How a nanobody meets a bacterial GIY-YIG domain, one change at a time

How does the starting design sit on its target? The design is a nanobody of 123 residues, and the target is a GIY-YIG domain-containing protein from bacteria, possibly shown here as a single domain of it. The structures are predicted, and every effect on binding is likewise a computer's judgement of the modelled interface, not a laboratory measurement. Residues are numbered sequentially along each chain, not by an antibody scheme.

The target's sequence is: MKSFYAYIMASKRNGTLYVGSTSDLIKRVWEHKNKVIPGFSARYNVHILVYYEVHETYIEAARREKRFKNWCRQWKLNLIEELNPEWRDLYEEICS

The starting nanobody's sequence is: QVQLVESGGGLVQAGGSLRLSCAASGSSVSRYDNGWYRQAPGKERELVAAIFRRGNTYYADSVKGRFTISRDNAKNTVYLQMNSLKPEDTAVYYCNFLRTYIRDGDYRVDSYWGKGTPVTVSS

Here is the predicted structure of the unmutated complex.
């Protein structure tokens, strides 16, 4: 059974946010941390994972990503503050 | 500064095995998440395997069951055992050490790369 993910990266607490989706969250977060994803992510140092959710299909994860991208910044901040109020880098959690 | 030197690459027949080594100097391998990347001609670099500071591992789907990553703290070396090799495993293999830490209240990332070791798998 393969999992798919919608996720939010940040540069720091209340910092620049990046929204994405992927079938391999560990690989994608490692790529963000190494700045191998060109463009916005590398330019703004979005290198900590502050939120993710698991979906059973690619389409569900992609749809959730599109909804996050349509949200204003404050809605994304509210979600993070509710579920990860310490803005912990969840990378340690997914690598365990 | 951390320096990483890969070795063990070469030419091997399909179905064969190779063991890659990544010798580290300047810091302990155990302070980092240790990974192996590969890059085939004309393709993007991809993470193949990782061993995290806590000892758990990650493998890309394309190599699960065939590759094994390990770490020897006494030798300060990270290994990639590659079994049942296929022509599509042909690439330059790079070791990469990654650490995320907090400094002055902000998250920082250190990343170090080796120069790579070429692997060719002939059919």
């Amino acid at each position: 059974m393969k999992s798919f993910y919608a996720y939010i990266m940040a540069s720091k607490r209340n910092g620049t946010l990046y929204v994405g989706s992927t079938s391999d969250l560990i690989k994608r977060v490692w790529e963000h941390k190494n700045k191998v994803i060109p463009g916005f992510s590398a330019r703004y140092n979005v290198h900590i994972l502050v939120y993710y959710e698991v979906h059973e299909t690619y389409i569900e994860a992609a749809r959730r990503e599109k909804r996050f991208k349509n949200w204003c910044r404050q809605w994304k901040l509210n979600l993070i503050e509710e579920l990860n109020p310490e803005w912990r880098d969840l990378y340690e959690e997914i690598c365990s | 500064q951390v320096q990483l030197v890969e070795s063990g690459g070469g030419l091997v027949q399909a179905g064969g095995s190779l063991r890659l080594s990544c010798a580290a100097s300047g810091s302990s391998v155990s302070r980092y998440d240790n990974g192996w990347y590969r890059q085939a001609p004309g393709k993007e670099r991809e993470l193949v395997a990782a061993i995290f500071r806590r000892g758990n591992t990650y493998y890309a789907d394309s190599v699960k069951g065939r590759f094994t990553i390990s770490r020897d703290n006494a030798k300060n070396t990270v290994y990639l055992q590659m079994n049942s090799l296929k022509p599509e495993d042909t690439a330059v293999y790079y070791c990469n050490f990654l650490r995320t830490y907090i400094r002055d209240g902000d998250y920082r990332v250190d990343s170090y790369w080796g120069k790579g070791t070429p692997v060719t798998v002939s059919s």

In the model, the target's Trp30 is the center of the site. Around it gather the nanobody's Asp33 from CDR1, Ala50 and Phe52 from CDR2, Leu98 from CDR3, and the framework residues Tyr37 and Leu47. Charge pairs surround this core: the nanobody's Glu46 with the target's Lys27, Arg53 with Glu92, and Asp61 with Lys2. CDR2 also places Tyr58 by the target's Asp24 and Ile26, and Asn56 at Cys95. CDR3 runs along the target's Lys33, Asn34 and His47, and its Tyr107 reaches Ile48 and Asp89.

What happens when F52Q and N56K in CDR2 are combined with V109Y in CDR3? Predicted affinity falls sharply, and the working design stays as it is. Phe52 had been lying against the target's Trp30 and Cys95, Asn56 had been hydrogen bonding to the backbone of Cys95, and Val109 had been touching Lys33 and His47. The model finds no trustworthy placement for the variant, so its new contacts cannot be read. Glutamine lacks phenylalanine's aromatic surface, which may hurt beside Trp30, but three mutations arrive together and none can be singled out.

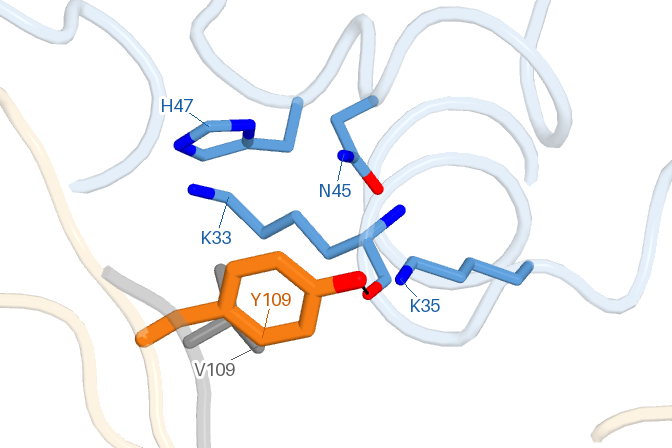
Close-up of V109Y, with the old side chain gray, the new one orange, and the target's Lys33, Lys35, Asn45 and His47 blue. Here and below, any dashes link polar atoms that lie close in one sampled model; only those that persist from model to model count as bonds in the text.

Does a gentler set, F52Y and N56S in CDR2 with D110E in CDR3, fare differently? It scores below the working design, a plain loss, and is not kept. Tyr52 still covers the target's Trp30 and Cys95, and Ser56 keeps both the hydrogen bond to the backbone of Cys95 and the contact with Ser96. Residue 110 has no steady contact before or after. The one listed loss is elsewhere, where the nanobody's Val109 no longer touches Lys33. That may contribute, but the contacts leave most of the drop unexplained.

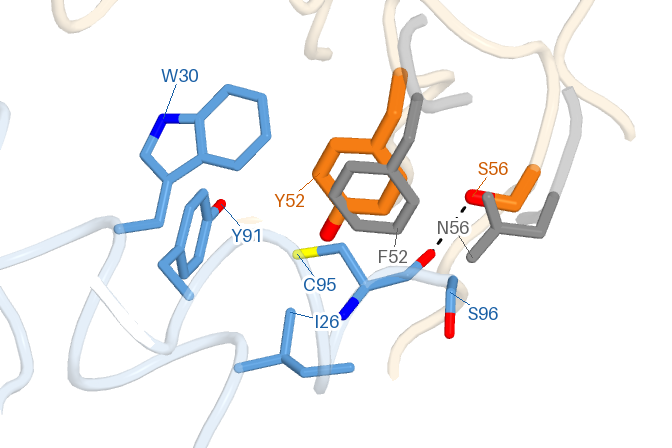
Close-up of F52Y and N56S, with the target's Ile26, Trp30, Tyr91, Cys95 and Ser96 drawn.

What if all three CDRs change at once, with D33S in CDR1, Y58F in CDR2 and L98G in CDR3? There is a large predicted loss, so none of these is carried forward. Before the change, Asp33 and Leu98 both lie against the target's Trp30, Leu98 also meets Lys33, and Tyr58 hydrogen bonds to Asp24. Afterward the pose is too uncertain to interpret. Glycine has no side chain with which to replace leucine's hydrophobic contact, a likely handicap, though the other two mutations may matter as much.

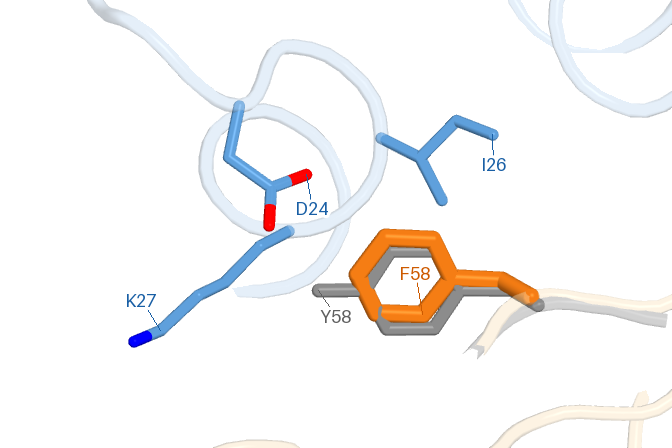
Close-up of Y58F, the variant laid onto the earlier design's pose, with the target's Asp24, Ile26 and Lys27 drawn.

How do F52Y and R54H in CDR2 behave alongside L98D and Y107F in CDR3? Computed binding goes down by a wide margin, and the working design is unchanged. Arg54 had only grazed the target's Ser96, but the other three residues had firm contacts, including a hydrogen bond from Tyr107's side chain to the backbone of Asp89. No reliable pose emerges for the variant. Aspartate would put a charge where leucine had offered a hydrophobic surface to Trp30, which is a plausible problem, but the set does not isolate it.

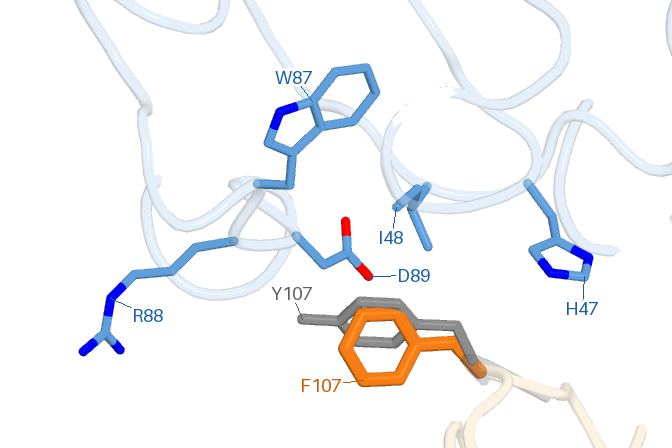
Close-up of Y107F, the variant laid onto the earlier design's pose, with the target's His47, Ile48, Trp87, Arg88 and Asp89 drawn.

Can histidine replace serine near the end of CDR3, as S111H? Predicted affinity holds about level, so the working design keeps its serine. Ser111 hydrogen bonds to the target's Asn34, whereas His111 lies against that same residue without the hydrogen bond. The nanobody's framework Trp113 also picks up a contact with Val36. A larger surface may roughly offset the lost hydrogen bond.

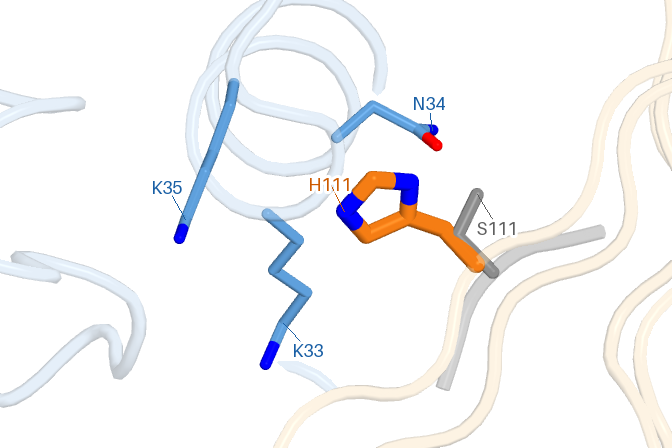
Close-up of S111H, with the target's Lys33, Asn34 and Lys35 drawn.

Is L98V, a small trim to a CDR3 side chain, tolerated? It scores far below the working design and is dropped. Val98 still touches the target's Trp30 and Lys33, just as Leu98 did, but the salt bridge between the nanobody's Glu46 and the target's Lys27 disappears. This mutation is alone, so the loss belongs to it. Valine is smaller than leucine and probably fills the space by Trp30 less well.

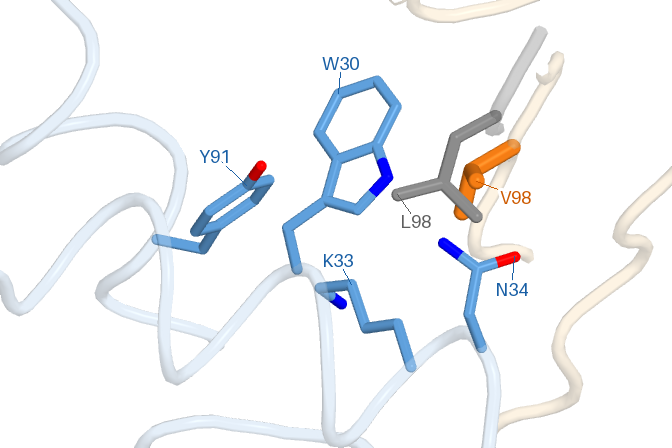
Close-up of L98V, with the target's Trp30, Lys33, Asn34 and Tyr91 drawn.

What about larger rings in CDR3, with N96Y and L98W joined by N56H in CDR2? The result is another large predicted loss, and the variant is set aside. Asn96 had hydrogen bonded to the target's Trp30 and Asn34, Leu98 had met Trp30 and Lys33, and Asn56 had held the backbone of Cys95. The model is unsure where the altered nanobody sits. Tryptophan is much bulkier than leucine and may not fit at position 98, though its two companions could also be to blame.

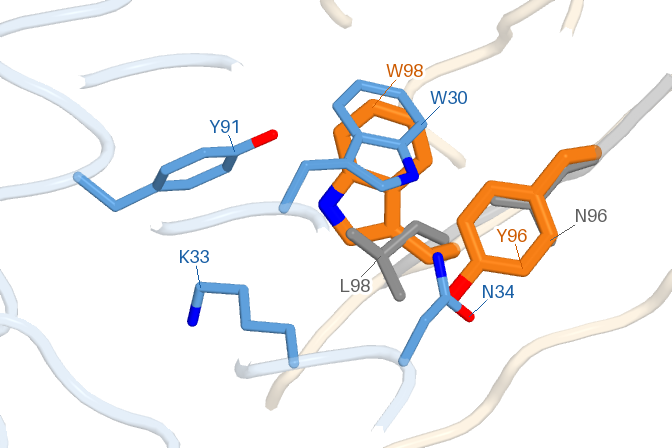
Close-up of L98W and N96Y, the variant laid onto the earlier design's pose, with the target's Trp30, Lys33, Asn34 and Tyr91 drawn.

And if F52V and Y58K in CDR2 are paired with Y107L in CDR3? Computed binding goes down steeply, leaving the working design in place. All three original side chains are aromatic: Phe52 meets the target's Trp30 and Cys95, Tyr58 meets Asp24 and Ile26, and Tyr107 meets Ile48 and Asp89. The variant's pose is unreliable, so its replacement contacts are unknown. Leucine cannot make the side-chain hydrogen bond that Tyr107 gives to the backbone of Asp89, which may be part of the cost.

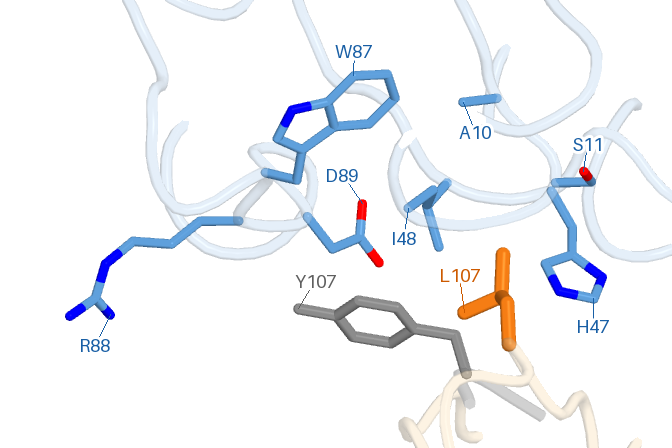
Close-up of Y107L, the variant laid onto the earlier design's pose, with the target's Ala10, Ser11, His47, Ile48, Trp87, Arg88 and Asp89 drawn.

Does CDR2 accept F52M, R53Y and R54Y, together with L98Y in CDR3? No, predicted affinity falls heavily and nothing is adopted. The original Arg53 forms a salt bridge with the target's Glu92, Phe52 and Leu98 both meet Trp30, and Arg54 makes only a faint contact with Ser96. The new arrangement cannot be placed with confidence. Tyrosine has no positive charge to pair with Glu92, so R53Y is a reasonable suspect, but only one of four.

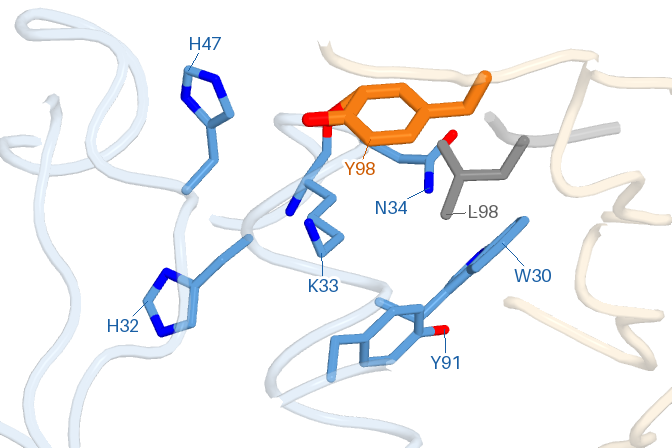
Close-up of L98Y, with the target's Trp30, His32, Lys33, Asn34, His47 and Tyr91 drawn.

What do R54N in CDR2 and R108E and S111Y in CDR3 do as a group? They bring a plain predicted gain, and all three are carried into the working design. Tyr111 now lies against the target's Asn34 in place of serine's hydrogen bond, while Asn54 and Glu108 make only light contacts. Elsewhere, the nanobody's Asp33 gains a hydrogen bond to Tyr91, Phe52 reaches Ile26, and Trp113 reaches Val36. In exchange, Tyr37 and Asn96 lose hydrogen bonds to Trp30, and Asn56 loses its contact with Ser96. Tyrosine's larger surface may help at position 111, but credit cannot be divided among the three.

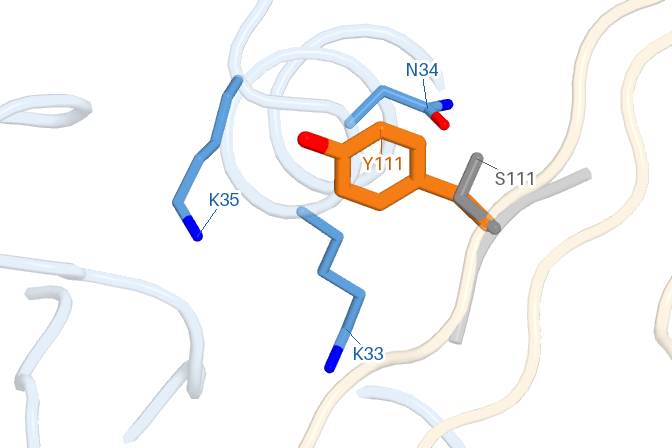
Close-up of S111Y, with the target's Lys33, Asn34 and Lys35 drawn.

Would a non-aromatic side chain serve at the newly placed Tyr111, as Y111L in CDR3? It scores well below the working design, so Tyr111 stays. Leu111 still touches the target's Asn34, and the nanobody's Tyr37 and Asn96 even recover their hydrogen bonds to Trp30. Against that, Val109 loses Lys33 and Trp113 loses Val36. With only one mutation, the drop is clearly tied to position 111. Leucine has neither tyrosine's ring nor its polar group, and either could matter beside Asn34.

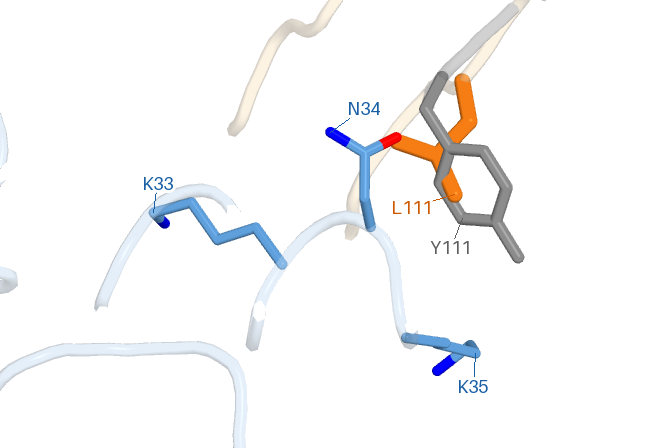
Close-up of Y111L, with the target's Lys33, Asn34 and Lys35 drawn.

How does the working design respond to R31S in CDR1, N56S in CDR2, and V109L and Y111S in CDR3? With a large predicted loss, and none of the four is retained. Residue 31 has no steady contact either way, Ser56 keeps the hydrogen bond to the backbone of the target's Cys95, and Leu109 still meets Lys33 and His47. Ser111 trades tyrosine's contact with Asn34 for a hydrogen bond. Tyr107 loses the hydrogen bond from its own backbone to His47 but gains a contact with Arg88, and Tyr37 gains Val36. Serine's much smaller surface at position 111 may count against the set, although the other changes are not ruled out.

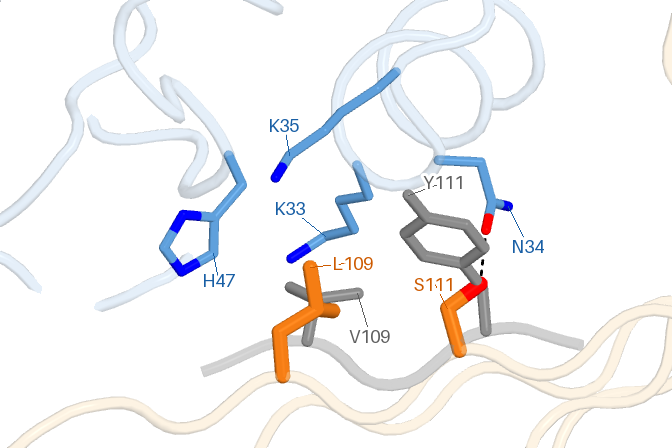
Close-up of V109L and Y111S, with the target's Lys33, Asn34, Lys35 and His47 drawn.

What does V109T, a single mutation in CDR3, change? Predicted affinity rises plainly, and Thr109 joins the working design. Like Val109, it touches the target's Lys33 and His47, but it also hydrogen bonds to His47. The nanobody's Tyr37 gains Val36 and Tyr107 gains Arg88, while Tyr107's backbone loses its hydrogen bond to His47. Threonine is close to valine in size but polar, which probably suits this spot. That backbone hydrogen bond is evidently not essential, since the prediction improves without it.

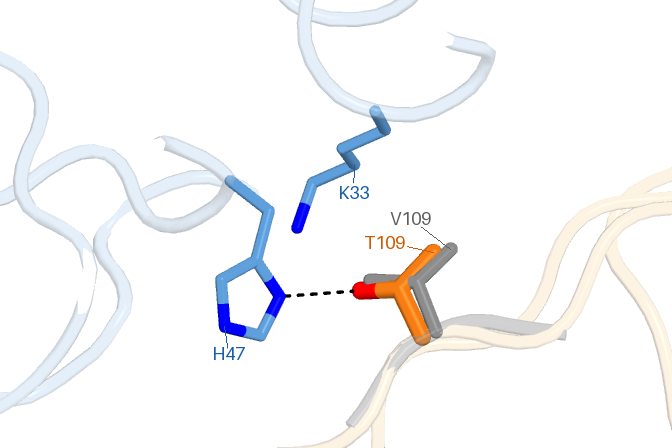
Close-up of V109T, with the target's Lys33 and His47 drawn.

What follows from N56Q in CDR2 with N96S, L98I and I102L in CDR3? The variant scores above the working design, a plain gain, and all four mutations are kept. Gln56 gives up the hydrogen bond to the backbone of the target's Cys95 for a light touch on Cys95 and Ser96. Ser96 keeps the hydrogen bond to Asn34, and Ile98 meets Asn34 as well as Trp30 and Lys33. Residue 102 has no steady contact before or after. Nearby, the nanobody's Arg45 gains Val36, and Trp113's side chain gains a hydrogen bond to the backbone of Asn34. Isoleucine matches leucine in size and hydrophobicity, which may be why position 98 accepts it, but the gain belongs to the group.

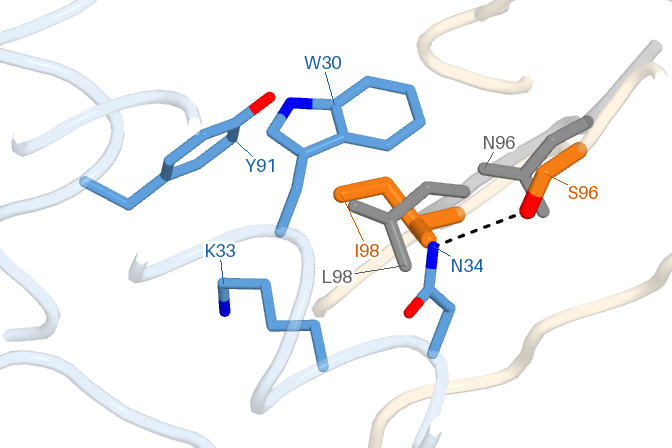
Close-up of L98I and N96S, with the target's Trp30, Lys33, Asn34 and Tyr91 drawn.

Can CDR2 carry an acidic residue at its center, as F52E? Computed binding goes down severely, and Phe52 remains. In the working design it lies against the target's Ile26, Trp30 and Cys95; with glutamate, no dependable pose is found. This mutation stands alone, so the fall is its own. A charged side chain is likely a poor match for these largely hydrophobic neighbors.

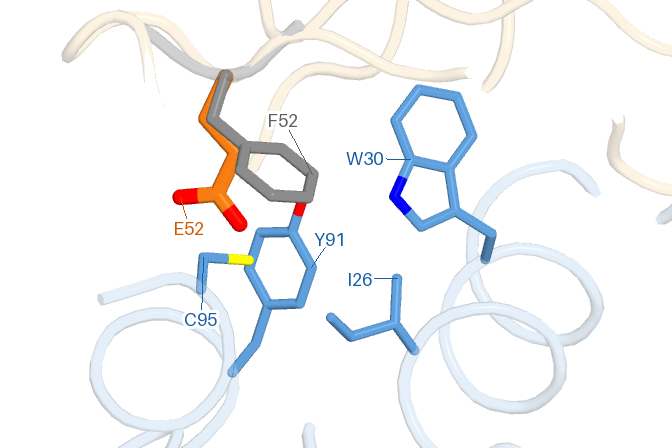
Close-up of F52E, the variant laid onto the earlier design's pose, with the target's Ile26, Trp30, Tyr91 and Cys95 drawn.

What if D33E in CDR1, N54D in CDR2 and Y111A in CDR3 are made together? Predicted affinity drops by a large amount, so the working design is untouched. Asp33 had met the target's Trp30 and Tyr91, with a hydrogen bond to Tyr91. Tyr111 had covered Asn34 and Lys35, while Asn54 had barely reached Cys95 and Ser96. The variant's pose is not trustworthy. Alanine removes nearly all of tyrosine's surface, a likely weakness, but the set cannot show how much it matters.

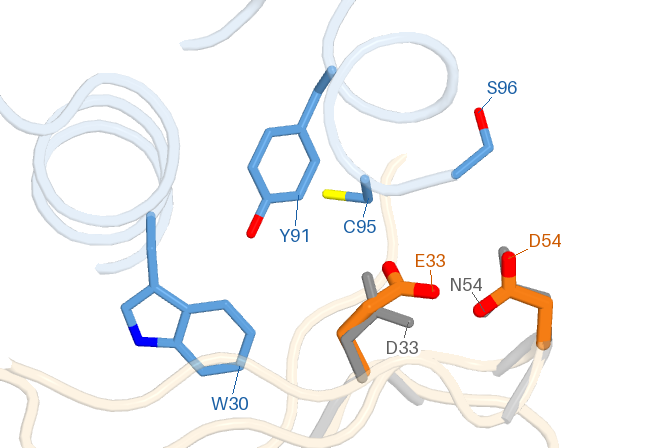
Close-up of D33E and N54D, with the target's Trp30, Tyr91, Cys95 and Ser96 drawn.

Do S96N, I98L and E108R, all in CDR3, suit the updated working design? They score far below it and are rejected. Asn96 adds a hydrogen bond to the target's Trp30 while keeping the one to Asn34, but Leu98 no longer meets Asn34. Residue 108 merely brushes His47 in either form. Asp33 loses Tyr91 entirely, and Arg45 loses Val36. Those missing contacts are consistent with the fall, yet they do not show which mutation causes it.

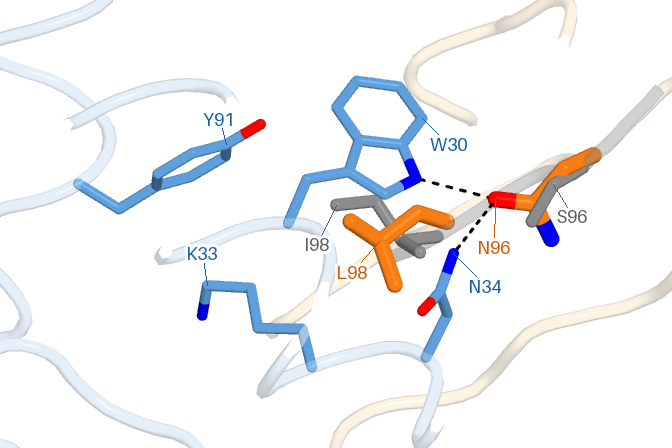
Close-up of I98L and S96N, with the target's Trp30, Lys33, Asn34 and Tyr91 drawn.

How does a broader set fare, with G35D in CDR1, N54K and Y58W in CDR2, and T109I in CDR3? There is a large predicted loss, and all four are discarded. Thr109 had touched the target's Lys33 and His47 and hydrogen bonded to His47, and Tyr58 had hydrogen bonded to Asp24. Gly35 and Asn54 had been marginal. The model cannot settle the new pose. Isoleucine's side chain cannot hydrogen bond as threonine's can, one possible cost among several.

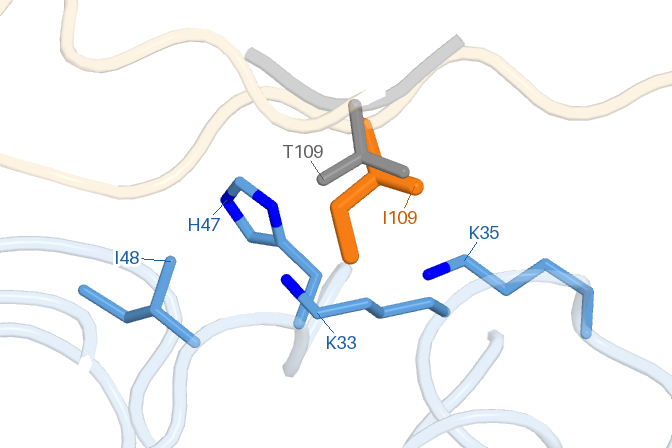
Close-up of T109I, the variant laid onto the earlier design's pose, with the target's Lys33, Lys35, His47 and Ile48 drawn.

And S96N by itself, in CDR3? Predicted affinity falls sharply, so Ser96 stays. Asn96 keeps the hydrogen bond to the target's Asn34, adds one to Trp30, and lies against Asn34 too. On paper that is a richer set of contacts, so they do not explain the result. The loss does belong to this mutation, at least in the present surroundings.

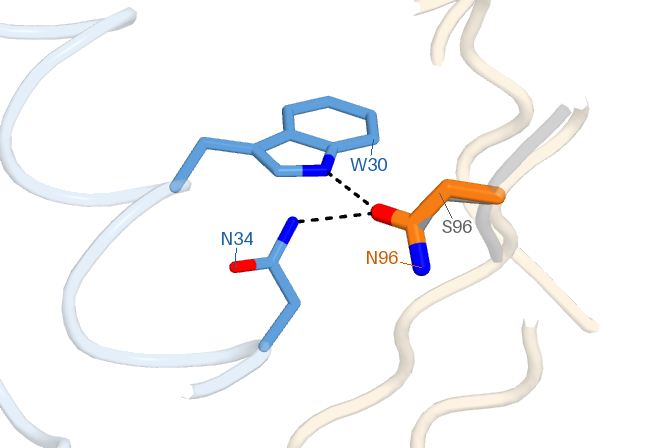
Close-up of S96N, with the target's Trp30 and Asn34 drawn.

Which design comes out on top? It is the working design as it now stands, with R54N, N56Q, N96S, L98I, I102L, R108E, V109T and S111Y relative to the start. Its predicted affinity is far above the starting design's, and the model is confident of its interface. Whether it binds in reality is unknown.

The best design's sequence is: QVQLVESGGGLVQAGGSLRLSCAASGSSVSRYDNGWYRQAPGKERELVAAIFRNGQTYYADSVKGRFTISRDNAKNTVYLQMNSLKPEDTAVYYCSFIRTYLRDGDYETDYYWGKGTPVTVSS

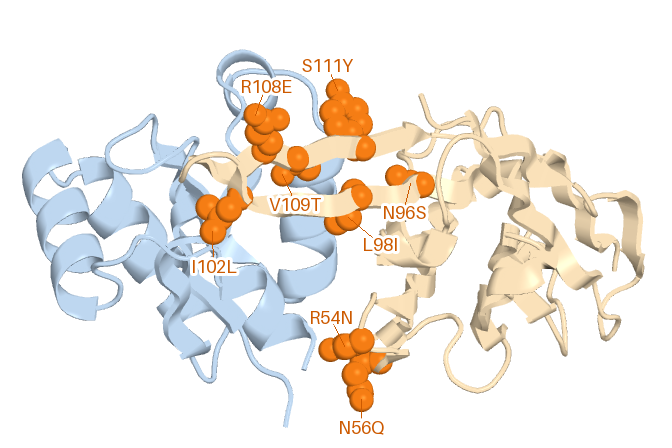
The whole final complex, with the target pale blue, the binder pale orange, and the side chains that differ from the start shown as orange spheres.

So what does this target want from a binder? The predictions favor a snug, largely hydrophobic cover over the target's Trp30. Phenylalanine at position 52 is the clearest case: glutamate alone is heavily penalized, and every set that replaces Phe52, even with tyrosine, scores lower. Position 98 favors a mid-sized hydrophobic side chain. Valine alone costs a great deal, and sets with glycine, aspartate, tryptophan or tyrosine fail, while isoleucine appears in a winning group.

Along the target's Lys33, Asn34 and His47, the predictions favor threonine at position 109, supported by a single-mutation gain, and tyrosine at 111, where leucine alone is much worse. Histidine in place of the original serine at 111 makes little difference. Serine is favored at 96 in the best design, although asparagine served in earlier versions and the contacts do not say why it now fails.

At the edges, Arg53 pairs with the target's Glu92 and Glu46 with Lys27, so keeping those charges is sensible. Tyr58 and Tyr107 offer both aromatic surface and hydrogen bonds, and Asp33 reaches Trp30 and Tyr91. Replacements at 33, 53, 58 and 107 appear only in losing groups, so the case for each is suggestive, not proven. Position 56 looks more flexible, since glutamine sits in a winning group despite losing a hydrogen bond.

What is best avoided is a charge against Trp30, a shortened side chain at 98, or a non-aromatic replacement for Tyr111. Counting contacts is not enough either: Asn96 gains them and still scores far lower.